Designing a minibinder against the molybdopterin converting factor small subunit

The target is the molybdopterin converting factor small subunit from Bacillota, or possibly one domain of it.

Target sequence: MIEVRLFATFREGREKVQFLDPKTYKNAYEVLDYLQIPYEDVAIYLINGRHAKLDDYIKEGDILAIFPPVGGG

Starting binder: DPSMADLLRLILAQLEPQARRSPKARRIYELLQLVLKKVEKKEEEGGGGLSEEEIEEVKRRFRKEIEKMDDPEARKRAEDAMEMVLYIVR

Structure prediction before any mutation:
């Protein structure tokens, strides 16, 4: 399982933390599709506390943090 | 690859328009600038993020300034920024 942590406006209508199967969701694009979050709405994306690209592969035990723009974005 | 400081600079840039328009939003912005300076020093020393004690102090200072804000949207924006900053600098 992977842990997906959502911040700020991404939590509206969603659980703050999601647990997903990395065999089903290969990268952040697939996670965002599942969550119905537009790719352009992601300002900062971290895997295990480090900046990552949306197409970087996700592996078992990863912790993802997905941040929208602050300041009214 | 962006560093912790680079990520904080992105957050600062997003908050800047509100800081120009509101003294209370400017106080939040200035507090984040102080956090950025601390992170920059730690990165120069080859260190990681902020210690647990430093995180609690930053949290305390953010909450103090947020309590002074009257606009609910401005308060929400500041609270969101605080939470994101504290996650990044751990």
């Amino acid at each position: 399982m992977i842990e997906v942590r959502l911040f700020a406006t991404f939590r509206e209508g969603r659980e703050k933390v999601q647990f997903l199967d990395p065999k089903t969701y290969k990268n952040a694009y697939e996670v965002l599709d599942y969550l119905q979050i537009p790719y352009e709405d992601v300002a900062i994306y971290l895997i295990n506390g480090r900046h990552a690209k949306l197409d970087d592969y996700i592996k078992e035990g990863d912790i993802l943090a997905i941040f929208p723009p602050v300041g009214g974005g | 690859d962006p560093s912790m400081a680079d990520l904080l600079r992105l957050i600062l840039a997003q908050l800047e328009p509100q800081a120009r328009r509101s003294p209370k939003a400017r106080r939040i912005y200035e507090l984040l600038q102080l956090v950025l300076k601390k992170v920059e020093k730690k990165e120069e020393e080859g260190g990681g993020g902020l210690s647990e004690e430093e995180i609690e102090e930053v949290k305390r200072r953010f909450r103090k300034e947020i309590e002074k804000m009257d606009d609910p949207e401005a308060r929400k924006r500041a609270e969101d920024a605080m939470e994101m900053v504290l996650y990044i600098v751990r």

All structures and binding outcomes described here come from computation, and none has been measured.

1. Pro2Leu makes the binder a far better predicted partner for the target. Pro2, in the binder's opening loop, rests against target His51; leucine keeps that contact and adds a backbone hydrogen bond to the same residue. Proline has a restricted backbone and no amide hydrogen, so replacing it plausibly helps the loop engage the histidine. This mutant becomes the working design.

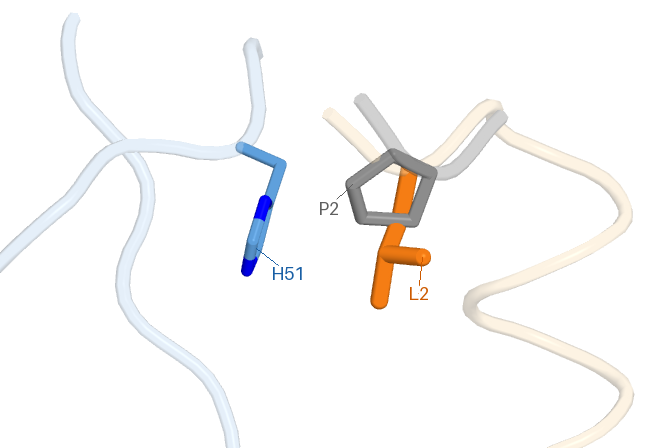
Pro2Leu beside target His51, with the old side chain gray, the new one orange and target residues blue. Each close-up shows one of several predicted models, with close polar atoms joined by dashes; a bond that most other predictions lack is treated as absent in the text.

2. With Gln18Ser + Tyr87Ser, the modelled interaction gets much weaker, and both edits are dropped. Gln18 only grazes target Gly72 and Gly73, whereas Tyr87, on binder helix 4, lies across target strand residues Arg5, Phe7, Leu46, Ala65 and Phe67. The mutant cannot be placed reliably on the target. Losing the aromatic ring is the likelier cause, though the pair does not isolate it.

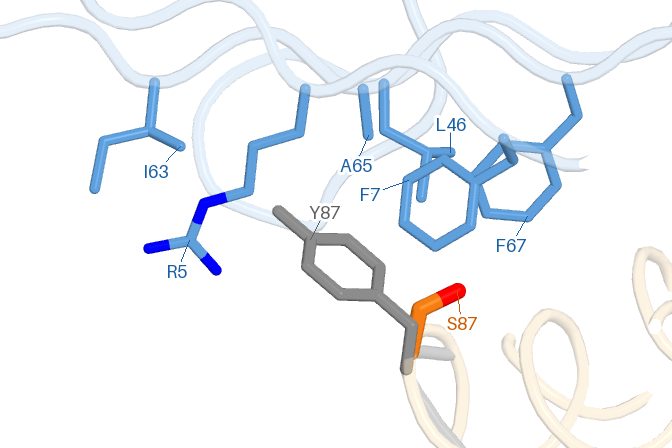
Tyr87Ser, laid onto the earlier design's pose, with target Arg5, Phe7, Leu46, Ile63, Ala65 and Phe67.

3. Asp80Lys underperforms the working design in silico by a wide margin and is discarded. On helix 4, lysine retains aspartate's contact with target Ala8 and reaches target Val70, hydrogen bonding to its backbone. Binder Met84, however, trades target Phe7 for Ile44, and binder Ile88 loses target Phe67. The disturbed hydrophobic packing seems to cost more than the new bond returns.

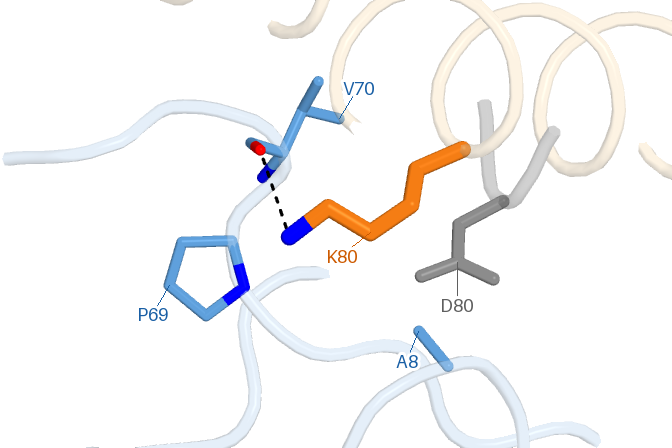
Asp80Lys with target Ala8, Pro69 and Val70.

4. Asp1Ser + Arg63Glu leaves the modelled interaction essentially unchanged, so the working design stays. Ser1 settles against target His51, which Asp1 only brushes. Position 63, on binder helix 3, has no lasting target contact with either side chain, which may be why a charge reversal is tolerated.

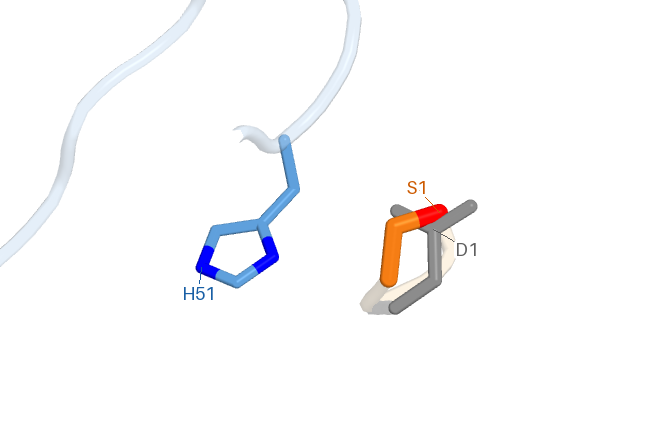
Asp1Ser next to target His51.

5. The Tyr87Gly mutant is a far poorer predicted binder and is set aside. Glycine removes the whole side chain that covers the target's largely hydrophobic patch around Phe7, Leu46 and Phe67, and no dependable bound arrangement remains. This single edit shows that the predicted interface relies on Tyr87.

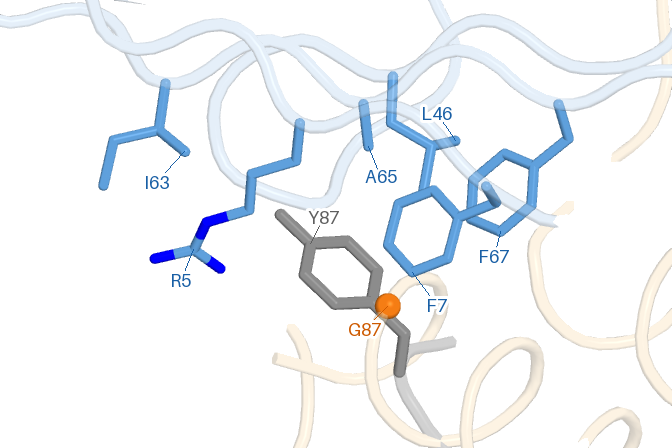
Tyr87Gly facing target Arg5, Phe7, Leu46, Ile63, Ala65 and Phe67.

6. Leu2Tyr weakens the modelled interaction, so Leu2 stays. Tyrosine still lies against target His51, but the backbone hydrogen bond disappears. Having an amide hydrogen is evidently not enough, and the bulkier ring may hold the binder's loop in a less suitable position.

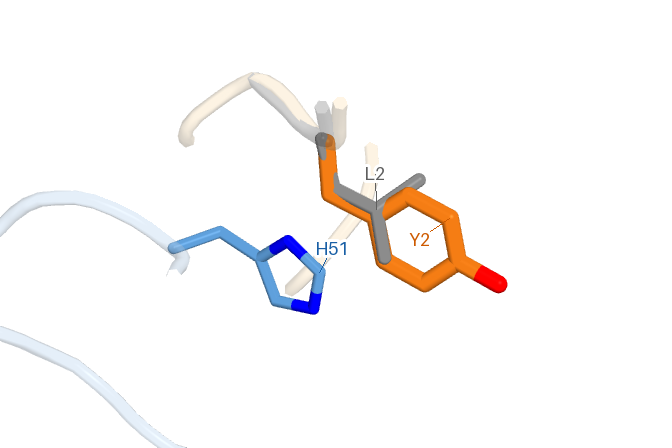
Leu2Tyr alongside target His51.

7. After Leu7Lys, the design is a much poorer predicted binder, and the edit is rejected. Leu7, on binder helix 1, touches target Ile44 and His51. Lysine instead meets target Leu46 and hydrogen bonds to the backbone of target Gly49. A charged group is costly to remove from water, and probably suits this hydrophobic surface less well than leucine does.

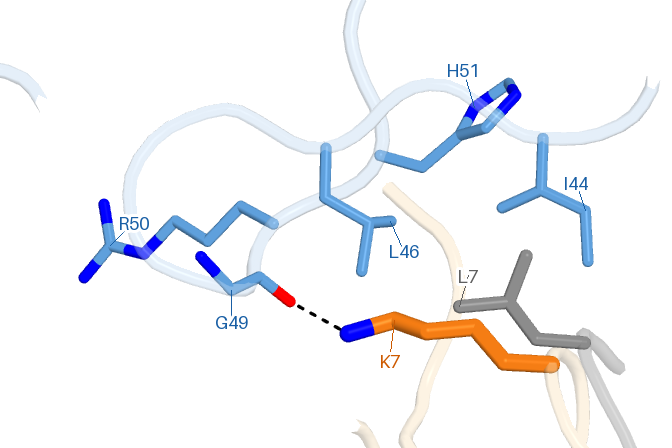
Leu7Lys among target Ile44, Leu46, Gly49, Arg50 and His51.

8. Leu10Met + Tyr87Trp greatly underperforms in silico and is not kept. Before the change, binder Leu10 just reaches target Ile44 and binder Tyr87 covers the target's strands; afterwards the binder's placement is uncertain. Tryptophan may be too large or differently shaped for the tyrosine site, although methionine could share the blame.

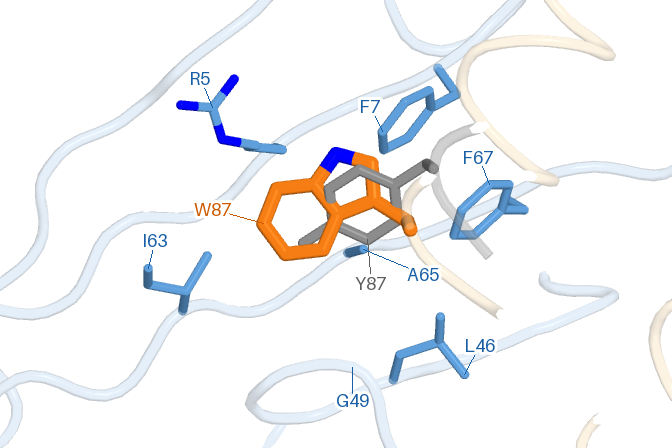
Tyr87Trp with target residues including Arg5, Phe7, Leu46, Ala65 and Phe67.

9. Asp80Asn gives a poorer predicted binder, so aspartate is retained. Asparagine still touches target Ala8, and binder Lys76 gains a salt bridge to target Glu12. Yet binder Met84 and Ile88 lose target Phe7 and Phe67 respectively, just as with lysine at position 80. Both replacements remove the negative charge, suggesting that it helps seat helix 4.

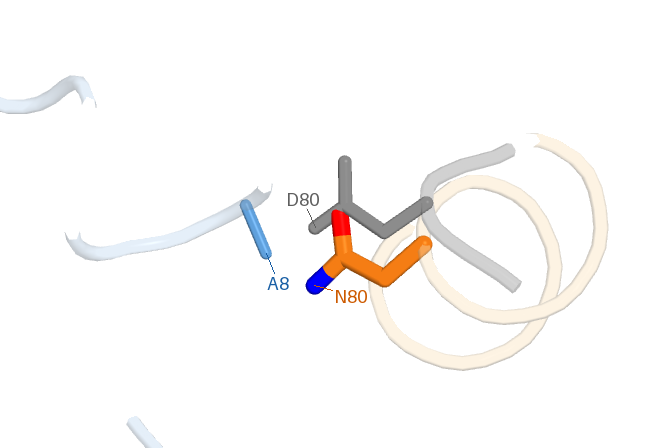
Asp80Asn beside target Ala8.

10. Gln18Glu + Ala81Ile outperforms the working design in silico and replaces it. Glu18, like the glutamine before it, only skims the target's glycine tail. Ala81 has no consistent contact, but isoleucine reaches from helix 4 to target Val70, and binder Met84 gains target Ala8. Added hydrophobic contact is a reasonable explanation, though neither edit is tested alone.

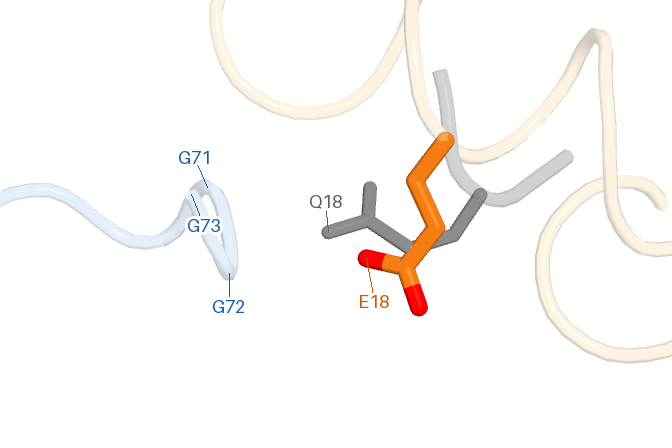
Gln18Glu near target Gly71, Gly72 and Gly73.

11. With Ile11Trp + Arg77Met, the modelled interaction becomes far weaker, and neither edit is kept. Trp11 on helix 1 preserves isoleucine's contact with target Ile44 and extends to Phe67 and Val70. Met77 touches target Gly71 but lacks arginine's hydrogen bond to the target Val70 backbone, and binder Met84 loses target Ala8. Crowding by tryptophan, the lost bond or both may outweigh the wider contact.

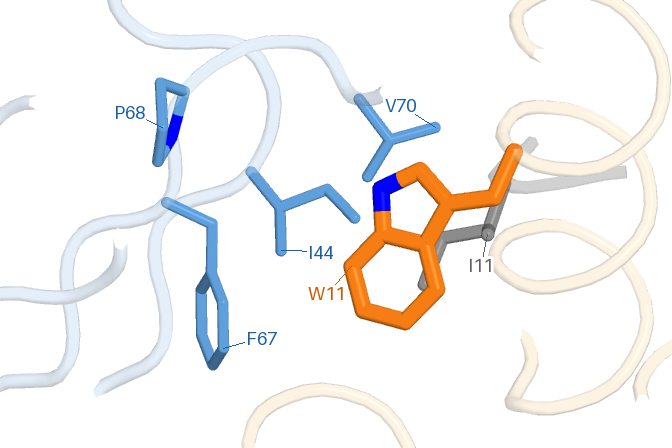
Ile11Trp with target Ile44, Phe67, Pro68 and Val70.

12. Leu2Ser + Ile81Glu produces a poorer predicted binder and is dropped. Leu2 at this stage simply rests on target His51, and serine keeps the contact while adding a hydrogen bond. Glu81, however, hardly reaches target Val70 and Gly71, where isoleucine sits against the valine. Each edit gives up hydrophobic surface, which the new bond apparently cannot replace.

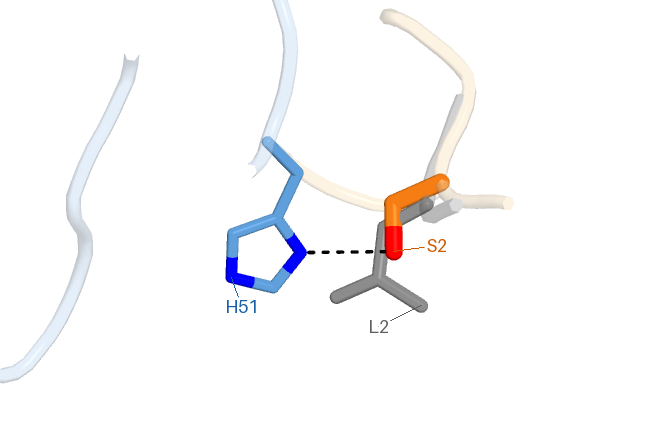
Leu2Ser next to target His51.

13. Gln14Asn + Leu15Tyr strengthens the modelled interaction, and both helix 1 edits enter the working design. The shorter Asn14 keeps target Pro69 but gives up glutamine's contact and hydrogen bond with Val70. Tyr15 only brushes target Val70 and Gly71, whereas leucine leans on the valine. Elsewhere, binder Arg77 settles against target Val70, binder Leu2 regains its backbone bond to target His51, and binder Met84 loses target Ala8. These mixed changes do not clearly explain the gain.

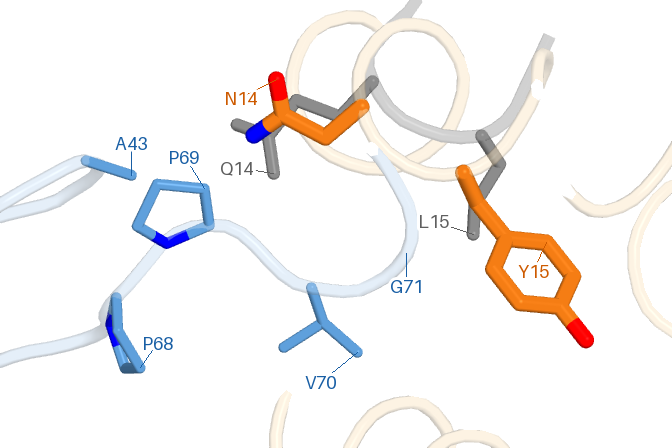
Gln14Asn + Leu15Tyr with target Ala43, Pro68, Pro69, Val70 and Gly71.

14. The Leu10Ile mutant is a better predicted binder and is carried forward. Both isomers touch target Ile44, but with isoleucine a hydrogen bond appears between the backbones of binder Tyr15 and target Val70. Branching closer to the backbone may adjust how helix 1 sits against the target's terminal loop.

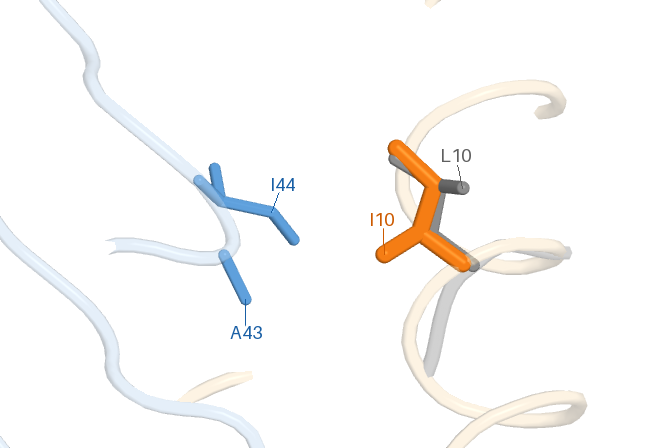
Leu10Ile beside target Ala43 and Ile44.

15. Ile10Val + Glu83Pro underperforms in silico, leaving the working design as it is. The smaller valine still meets target Ile44. Pro83 keeps glutamate's contact with target Phe7 but cannot form its salt bridge to target Arg11, and proline may also distort helix 4. Binder Tyr15 loses its backbone bond to target Val70, and a new salt bridge from binder Lys76 to target Glu12 does not appear to compensate.

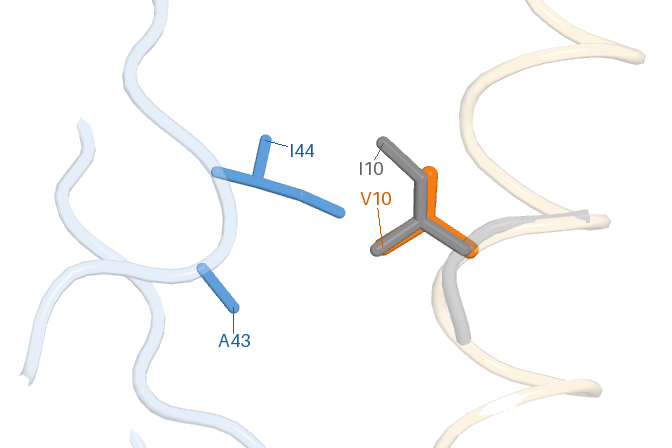
Ile10Val with target Ala43 and Ile44.

16. Ile88Val performs about as well as the working design in silico and is not adopted. Valine maintains the contact between helix 4 and target Phe67, while binder Glu18 gains a bond from its backbone to that of target Gly71. Position 88 seems to tolerate a slightly smaller branched hydrophobic side chain.

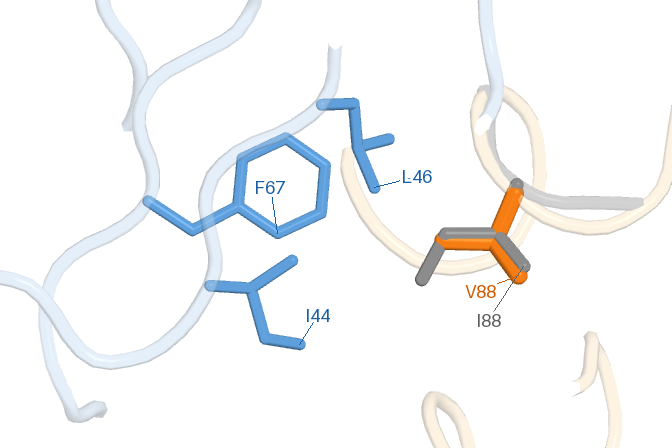
Ile88Val facing target Ile44, Leu46 and Phe67.

17. Tyr15Glu + Glu83Gln yields a far poorer predicted binder, and both edits are discarded. In the working design, Tyr15 bonds through its backbone to target Val70, and Glu83 touches target Phe7 and pairs with Arg11. The mutant has no trustworthy placement, so its contacts cannot be read. Neutralizing the salt bridge partner and putting a charge near the target's valine are both plausible causes.

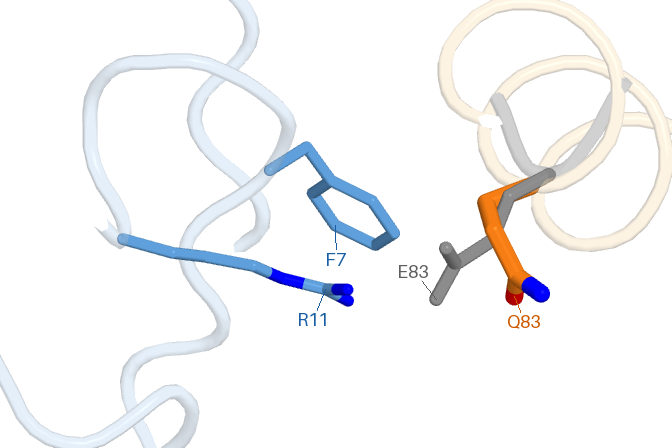
Glu83Gln with target Phe7 and Arg11.

18. Asn14Gln, which restores the starting residue, makes the modelled interaction weaker, so Asn14 stays. Both residues touch target Pro69. Glutamine exchanges asparagine's backbone bond to target Gly72 for a contact and hydrogen bond with Val70, while binder Glu18 and Arg21 gain bonds to Gly72. However, binder Tyr15 loses its bond to target Val70, binder Arg77 shifts from that valine to Gly71, and binder Leu7 loses target Leu46. In this setting, the shorter amide probably lets its neighbors fit better.

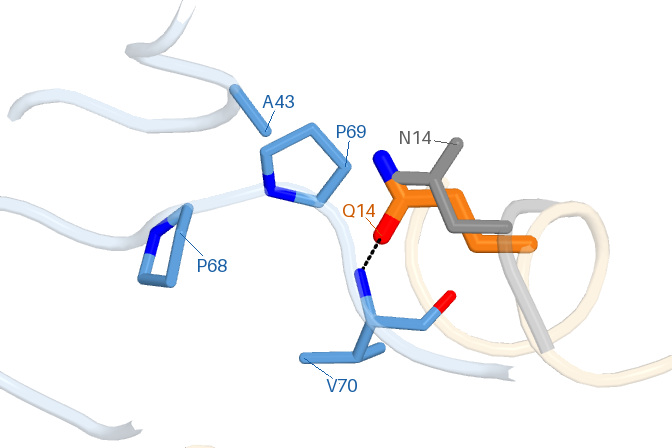
Asn14Gln near target Ala43, Pro68, Pro69 and Val70.

The best design overall is mutant 14, which carries Pro2Leu + Leu10Ile + Gln14Asn + Leu15Tyr + Gln18Glu + Ala81Ile. It is a far better predicted binder than the start, and its interface is modelled with confidence.

Final binder: DLSMADLLRIILANYEPEARRSPKARRIYELLQLVLKKVEKKEEEGGGGLSEEEIEEVKRRFRKEIEKMDDPEARKRAEDIMEMVLYIVR

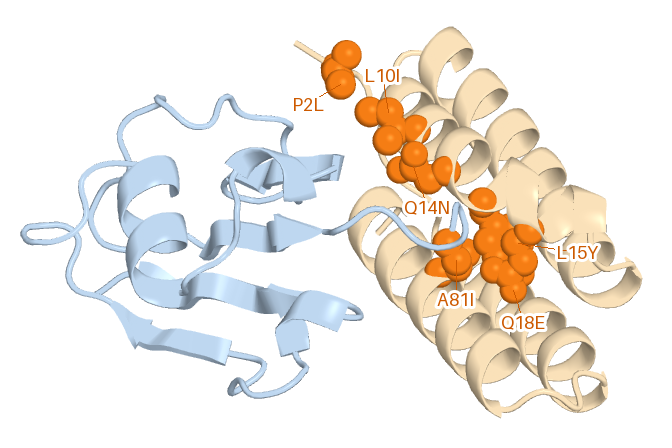
The final complex, with the target pale blue, the binder pale orange and side chains that differ from the start as orange spheres.

The predictions favor a binder that covers the target's hydrophobic strands with helices 1 and 4. On helix 4 they favor Tyr87 over the patch around target Phe7, Leu46 and Phe67, flanked by binder Met84 and either isoleucine or valine at 88. Aspartate is preferred at binder position 80, beside target Ala8. Paired edits also point, less directly, to glutamate at 83 for target Arg11 and a hydrophobic isoleucine at 81 for target Val70.

On helix 1, the favored side chains are aliphatic Leu7, Ile10 and Ile11 around target Ile44. The short Asn14, in the company of Tyr15, suits the target's terminal loop, where both make backbone hydrogen bonds. In the binder's opening loop, leucine at position 2 is preferred over proline or tyrosine against target His51.

The predictions disfavor removing the Tyr87 ring, putting lysine at 7 or giving up the acid at 80. Tryptophan at 11 or 87, glutamate at 15 or 81, and proline or glutamine at 83 are also suspect, though each appears only in a pair. Extra hydrogen bonds and salt bridges repeatedly accompany weaker predicted binding, so they are worth pursuing only where the hydrophobic fit is preserved.